User: What chemical problem does this site on dihydroneopterin aldolase/epimerase domain-containing protein, from Bacteria candidate phyla, pose for a nanobody?

Target: MLTISGIKLYTNIGISEEERKEKREIDADVSIDADNFVDLKEVYSLIKDTVEGSAYTLIEDVAKRLLSVLVDVYKPNTLTVKVRKPNPPIGGRVDYIECELVYRGDTKTPNL

Starting nanobody: EVQLVESGGGLVQAGGSLRLSCVASGIDIDSRAMAWYRQPPGNERDWVATIYRKNRQYADSVKGRFTVSRDNAKNTLYLQMNSLEPEDTATYYCWDIRNEIWGQGTLVTVSS

The two are predicted to dock like this:
Amino acid sequence: MLTISGIKLYTNIGISEEERKEKREIDADVSIDADNFVDLKEVYSLIKDTVEGSAYTLIEDVAKRLLSVLVDVYKPNTLTVKVRKPNPPIGGRVDYIECELVYRGDTKTPNL
Amino acid sequence: EVQLVESGGGLVQAGGSLRLSCVASGIDIDSRAMAWYRQPPGNERDWVATIYRKNRQYADSVKGRFTVSRDNAKNTLYLQMNSLEPEDTATYYCWDIRNEIWGQGTLVTVSS
């Protein structure tokens, strides 16, 4: 099991076009369980390229895209992706909101 | 404009070898997660191999017989296919995982 926690990412994210004009900080954790050796440096680079190379509406969209790309590249037994948005505009004081997605590659073939 | 063009397919006897090529334009293949798929006649596309940086993944049916590689100077992805079997008969496609772009395909026919 390999886990990369607290990945700082800067991407154009927001519901409105105006919000998406500037890069904003989001955080991610990725846990990957694969049969083959997994290089941390490669996984980190792929996460950065995927997230910082596009614009997104919601953190759920980021999490879905990361899950899809990491599954396609690494063919893992399990994969957990958590994406967090700090200081969310929800009318109260919270540290962040989070989307968590889990992939299990038991006997399923990924849909590509 | 991203384009992927496969070549190198043909007719080969069982036990023989072929090397497929996929020339990319509009992307730098060095930094991209790429895959080979194949579609046997009358069947769905099946995953064959994936390459990202140092990571190589192979379908169980081709492990030990096929090798994926790339030549960054030519912006070309390769699939070396050895010990070919009639079951390897298919149209072979390259696939850009991030952009979700397919090539046109190249036909491989393996005779008994």

Expert: The largely helical site mixes nonpolar side chains (L46, V69, V73) with charged ones (E42, D49, R65, D72, K75), so a binder must cover greasy surface while accommodating both signs of charge. The starting nanobody meets it with CDR2, CDR3 and framework W47. Numbering runs sequentially along each chain, not by an antibody scheme. All structures and outcomes here are computed predictions about the interface, not measurements.

User: Call the best design so far the parent sequence. Do Y to I at position 52, R to Q at 53 and R to Y at 98 together leave binding unchanged?

Expert: No, predicted binding drops sharply. In the parent sequence, CDR2's Y52 rests against target E42, L46 and V73, R53 meets target E42, and the backbone of CDR3's R98 hydrogen-bonds to target R65. The variant cannot be placed reliably, and no single edit can be blamed.

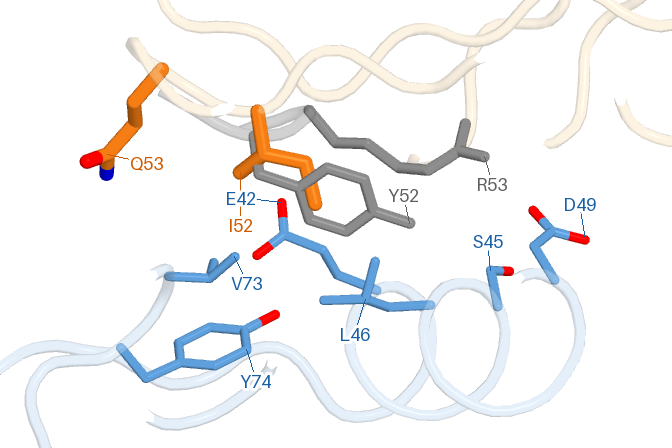
Y to I at 52 and R to Q at 53 near target E42, L46 and V73, with old side chains gray, new ones orange and target residues blue. Here and below, any dashes link polar atoms that lie close in one sampled model; the description keeps to bonds found in a majority of the models.

User: What happens with T to I at position 50, Y to L at 52 and N to P at 55?

Expert: Binding likely falls steeply, with no dependable placement. Originally, binder T50 touches target V73, while N55 hydrogen-bonds to that residue's backbone and leans on target Y74. Leucine lacks Y52's ring and hydroxyl, and proline constrains CDR2, but their effects cannot be separated.

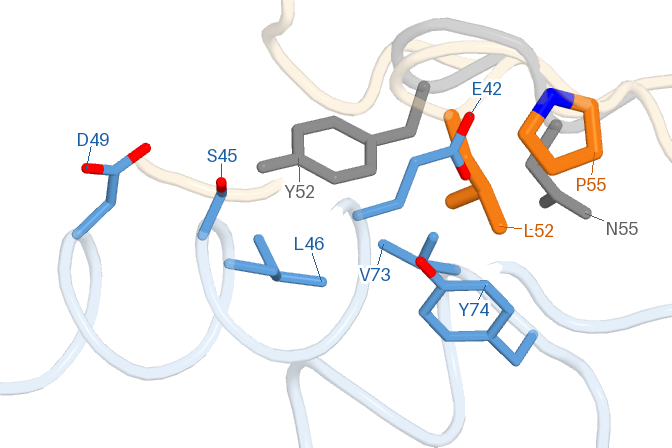
Y to L at 52 and N to P at 55, overlaid on the earlier pose near target L46, V73 and Y74.

User: Should R to Y at position 53 bind worse than the parent sequence?

Expert: No, it should bind about the same. Either side chain lies against target E42, suggesting that this contact does not need a positive charge. R53 stays.

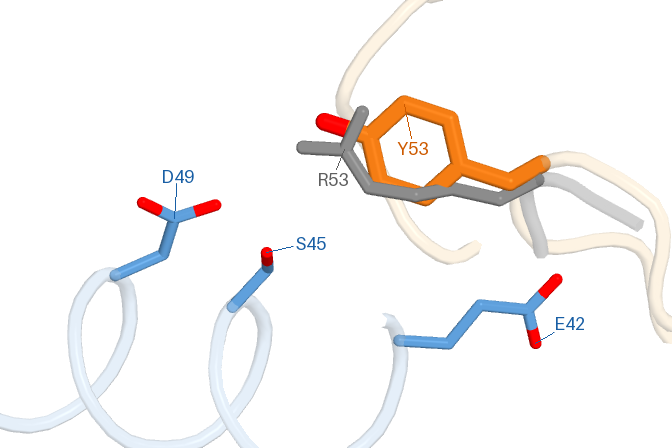
R to Y at 53 beside target E42, S45 and D49.

User: True or false: Y to H at position 52 weakens binding.

Expert: True, and the predicted loss is large. Tyrosine spans target E42, L46 and V73 and hydrogen-bonds to the L46 backbone, whereas the histidine variant has no trustworthy placement. A shorter, more polar ring probably cannot supply both the packing and the reach.

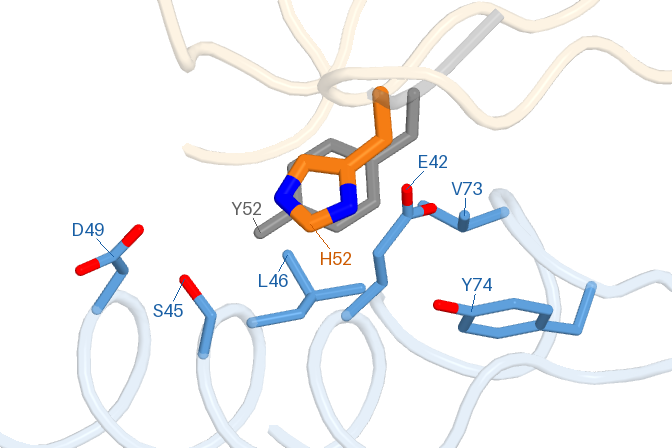
Y to H at 52 among target E42, L46 and V73.

User: Does S to Y at position 31 outperform the parent sequence?

Expert: No, they are predicted to perform alike. This CDR1 serine only grazes target D49, and tyrosine finds no lasting contact, so the added ring apparently goes unused. S31 stays.

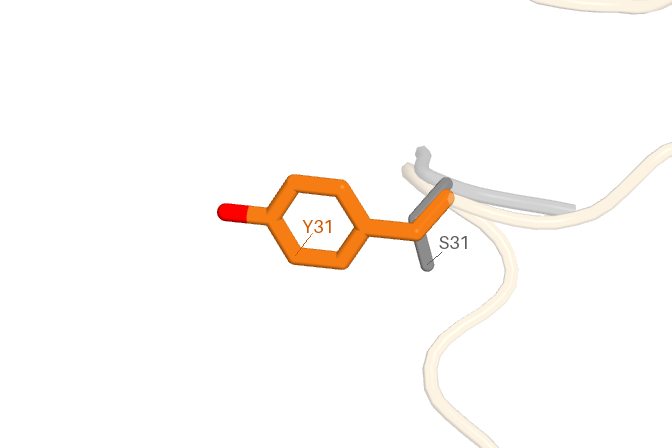
S to Y at 31, with no target residue close enough to draw.

User: What does A to D at position 33 do to affinity?

Expert: Nothing meaningful; modelled affinity holds steady. Alanine in CDR1 brushes target V73, while aspartate sits against both L46 and V73. The cost of putting a charge beside nonpolar groups may cancel the extra packing. A33 stays.

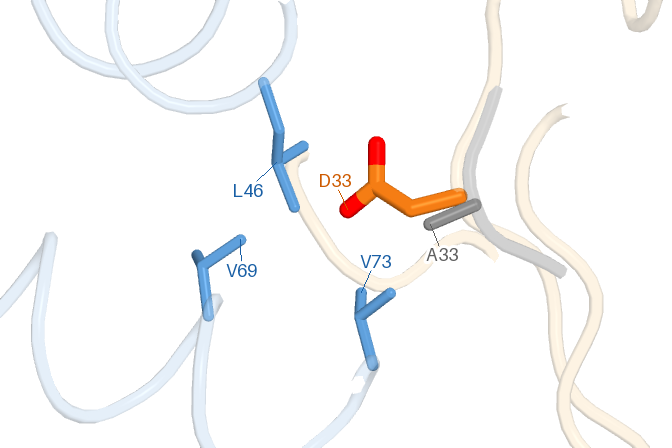
A to D at 33 near target L46, V69 and V73.

User: Does T to V at position 50 leave binding unchanged?

Expert: No, predicted binding goes up. Both CDR2 residues contact target V73. Valine keeps threonine's branched shape but swaps its hydroxyl for a methyl, which plausibly suits that nonpolar neighbor better. V50 joins the parent sequence.

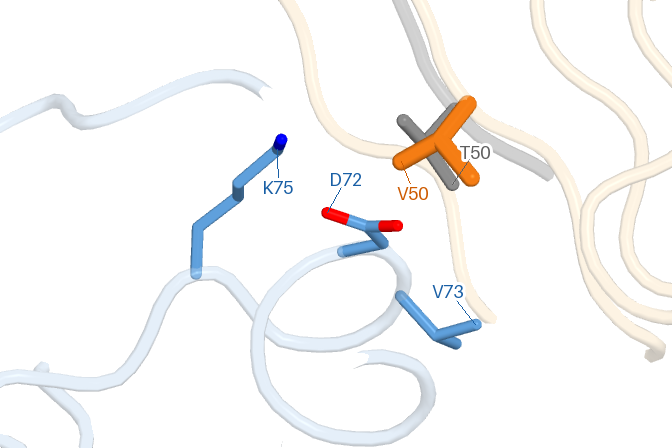
T to V at 50 beside target D72, V73 and K75.

User: What happens with Q to D at position 57?

Expert: Binding likely goes far down. In the current parent sequence, this CDR2 glutamine lies along target K75; aspartate loses that contact and only skims target N36. Although an acid might attract lysine, this one may be too short to pack there.

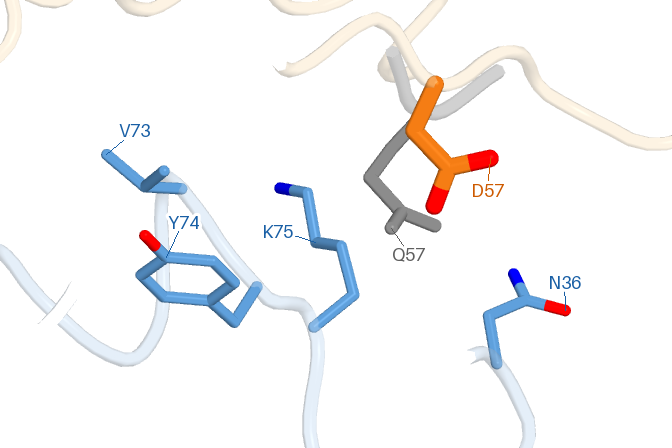
Q to D at 57 near target N36, Y74 and K75.

User: Should I to P at position 97 bind worse than the parent sequence?

Expert: Yes, it should bind far worse. Isoleucine in CDR3 presses against target D72 and V73, while proline makes only glancing contact with R65, V69 and D72. Binder Q57 also loses its packing with target K75, so the smaller, rigid residue may unsettle the wider interface.

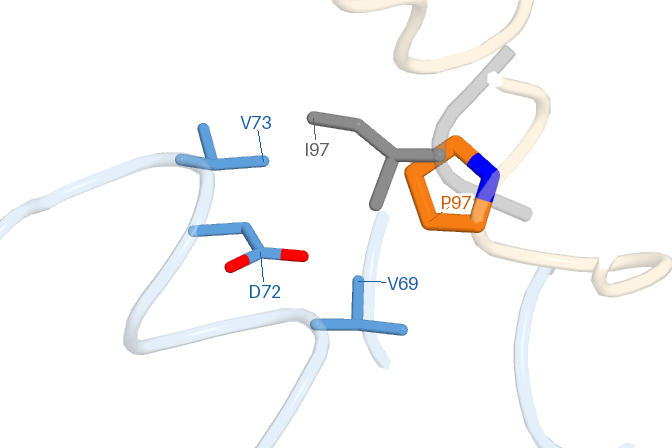
I to P at 97 beside target V69, D72 and V73.

User: True or false: R to Q at position 53 weakens binding.

Expert: False; computed binding barely shifts. Glutamine meets target E42 just as arginine and tyrosine do, which again suggests a tolerant position. The edit is not carried forward.

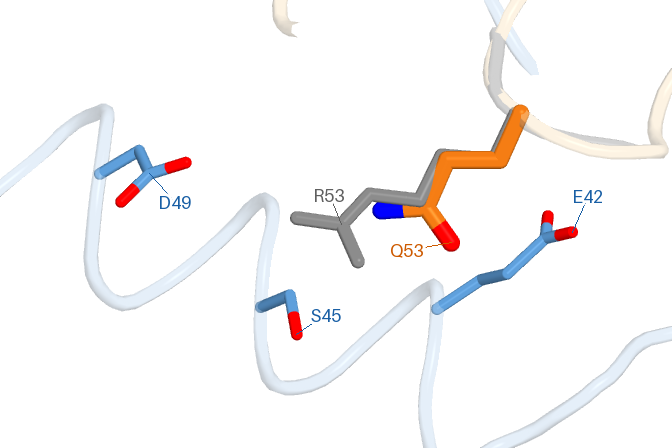
R to Q at 53 near target E42, S45 and D49.

User: Does R to S at position 32 outperform the parent sequence?

Expert: Yes, it is predicted to bind better. Neither CDR1 residue holds a steady target contact, so direct contacts do not explain the gain. Binder R98 newly rests on target T50, hinting at an indirect effect on the loops. S32 is kept alongside V50.

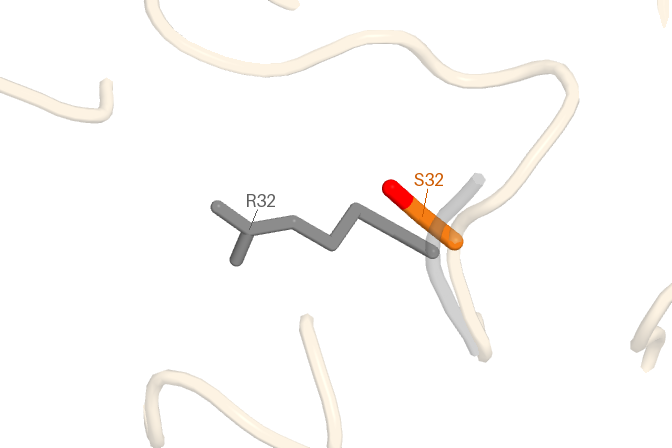
R to S at 32, with no target residue near enough to show.

User: What do K to M at position 54, W to N at 95 and I to F at 97 do to affinity?

Expert: They lower predicted affinity greatly. M54 keeps the backbone hydrogen bond to target E42, but in CDR3, N95 gives up a faint touch on target D72 and F97 loses isoleucine's packing with target V69. Binder R98 also leaves target T50. A poorer CDR3 fit is plausible, though no edit is isolated.

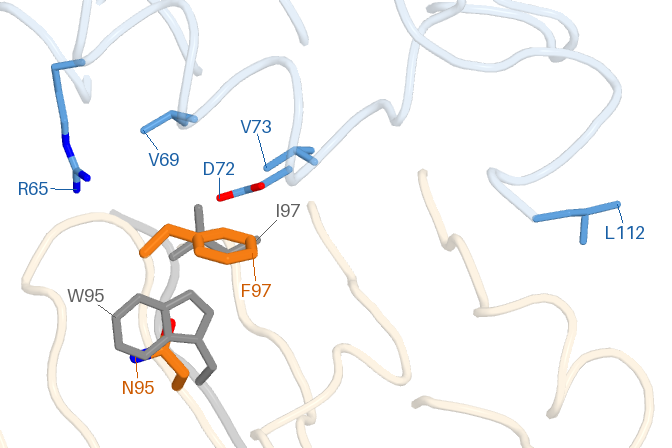
I to F at 97 and W to N at 95 near target V69, D72 and V73.

User: Does R to Y at position 98 leave binding unchanged?

Expert: No, predicted binding goes down. Tyrosine retains the packing with target D49 and T50 and the backbone bond to R65, adding contact with G53 and hydrogen bonds to the D49 and G53 backbones. However, binder Y52 loses its bond to the target's L46 backbone, which may outweigh those additions.

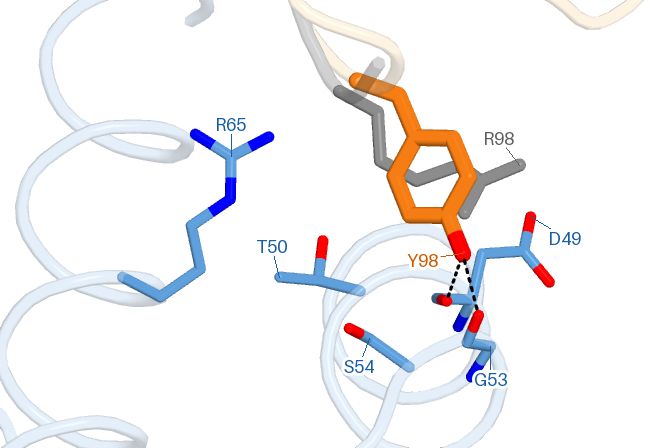
R to Y at 98 among target D49, T50, G53 and R65.

User: What happens with A to L at position 33, Y to H at 52 and R to K at 53?

Expert: Binding likely plunges, and no reliable complex emerges. In the parent sequence, A33 lightly touches target L46 and V73, R53 meets target E42, and Y52 packs against all three while bonding to the E42 and L46 backbones. H52 is damaging alone and could suffice here, though the other edits may contribute.

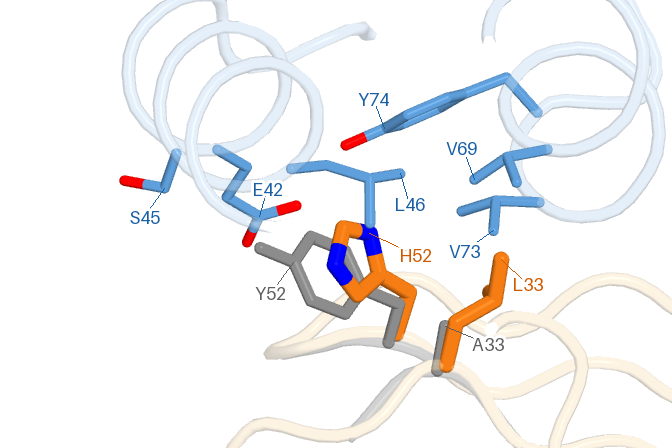
Y to H at 52 and A to L at 33, overlaid on the earlier pose near target E42, L46 and V73.

User: Should a variant with Y to S at position 52, I to V at 97 and E to D at 100 bind worse than the parent sequence?

Expert: Yes, it is expected to be far worse, and its placement is uncertain. Each edit shortens a contacting side chain: Y52 against target L46, I97 against target V69, D72 and V73, and E100 in a salt bridge with target R65. Lost reach may be responsible, but each edit's share is unknown.

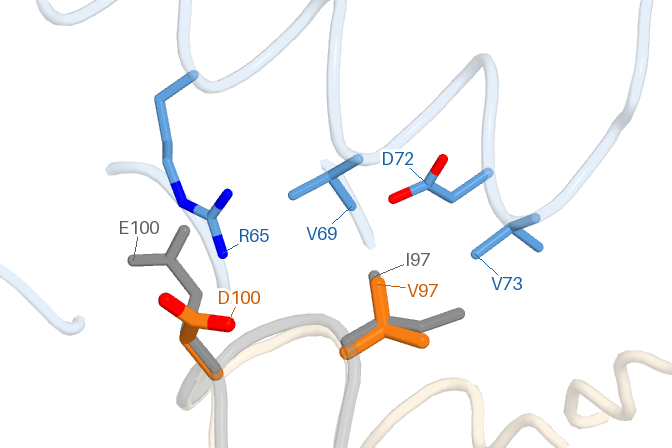
I to V at 97 and E to D at 100, overlaid on the earlier pose near target R65, V69 and D72.

User: True or false: I to T at position 97 weakens binding.

Expert: True, modelled binding weakens. Threonine keeps the backbone bond to target R65 and contact with V69, but loses D72 and V73, while binder R98 comes away from target D49 and T50. A smaller, polar side chain seems to cover this helix less well.

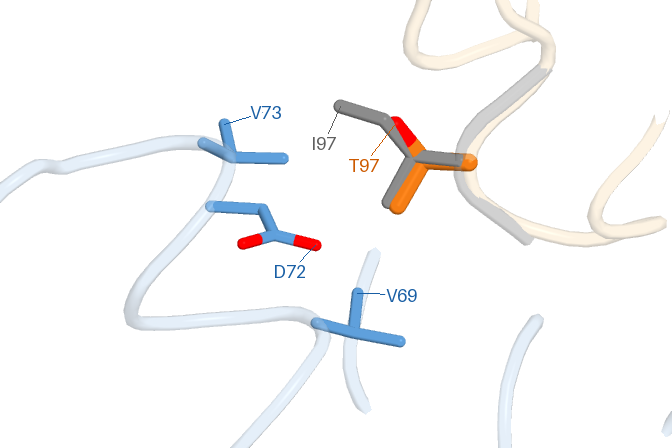
I to T at 97 beside target V69, D72 and V73.

User: Does a variant with N to T at position 55, R to V at 98 and E to R at 100 outperform the parent sequence?

Expert: Yes, it is predicted to bind better. T55 trades a hydrogen bond to the target's V73 backbone for one to E42, still resting on Y74. V98 keeps the backbone bond to target R65 but drops the packing with D49 and T50. R100 still lies against target R65, with like charges replacing the salt bridge, and binder I97 loses its backbone bond to that residue. The new E42 bond may help, but the contacts do not readily explain the gain. All three edits are carried forward, with none individually credited.

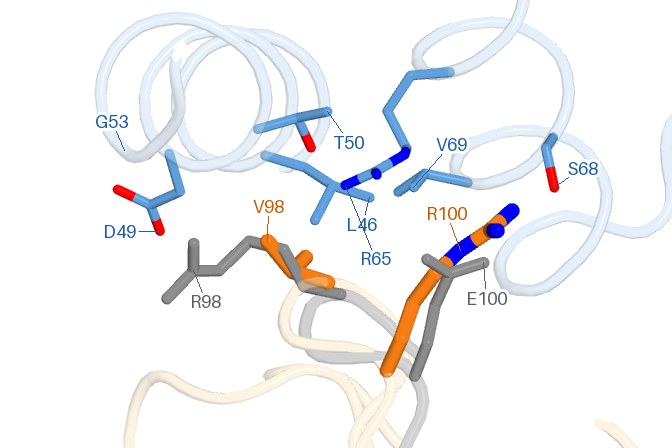
R to V at 98 and E to R at 100 near target D49, T50 and R65.

User: What does R to P at position 100 do to affinity?

Expert: It lowers predicted affinity. Arginine lies against target R65, which proline scarcely reaches, although binder I97 regains its backbone bond to R65 and its contact with target V73. Since glutamate and arginine both pack here, reach or backbone flexibility may matter more than charge. R100 stays.

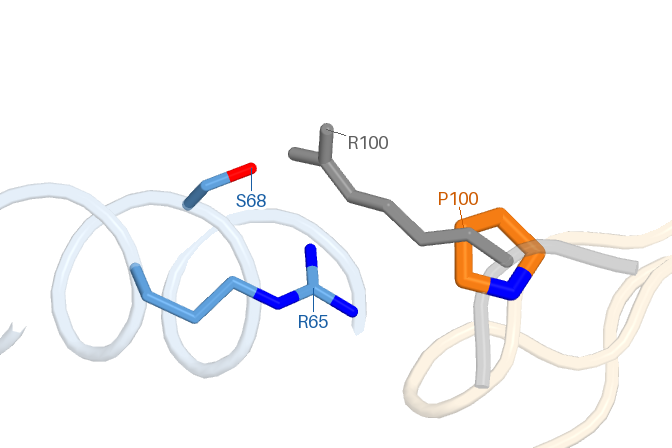
R to P at 100 beside target R65 and S68.

User: Which design is best overall?

Expert: It carries S32, V50, T55, V98 and R100. It is predicted to bind far better than the starting nanobody, and its interface is modelled with confidence.

Final nanobody: EVQLVESGGGLVQAGGSLRLSCVASGIDIDSSAMAWYRQPPGNERDWVAVIYRKTRQYADSVKGRFTVSRDNAKNTLYLQMNSLEPEDTATYYCWDIVNRIWGQGTLVTVSS

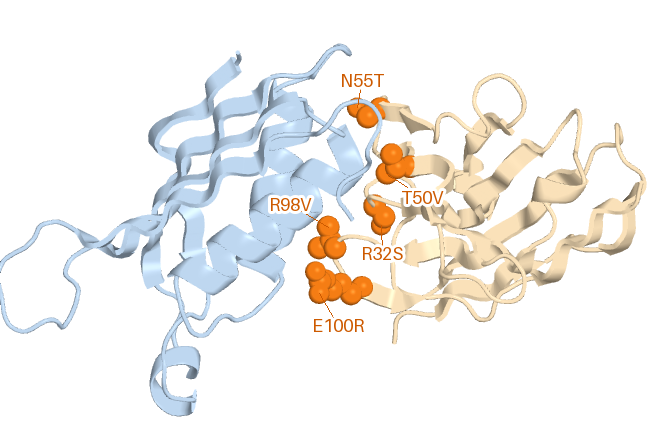
The whole final complex, with the target pale blue, the binder pale orange and side chains that differ from the start as orange spheres.

User: What does this target want from a binder?

Expert: The predictions favor well-fitted packing over target L46, V69 and V73, bordered by hydrogen bonds. In the binder, that means tyrosine at 52 for its ring and its bond to the target backbone, isoleucine at 97 against target V69 and D72, and valine at 50 against target V73. Glutamine at 57 reaches target N36, Y74 and K75, with framework W47 also on K75.

Around that core, they favor keeping the backbone bonds from binder 54 to target E42 and from binder 98 to target R65, plus a long side chain at 100. Serine is preferred to arginine at 32, apparently indirectly, while T55, V98 and R100 are an improvement only as a set. Positions 31, 33 and 53 tolerate the single edits tried.

The predictions argue against histidine at 52, aspartate at 57, proline or threonine at 97, tyrosine at 98 and proline at 100. Every variant that replaces Y52 fares far worse, and extra contacts elsewhere do not by themselves raise predicted affinity.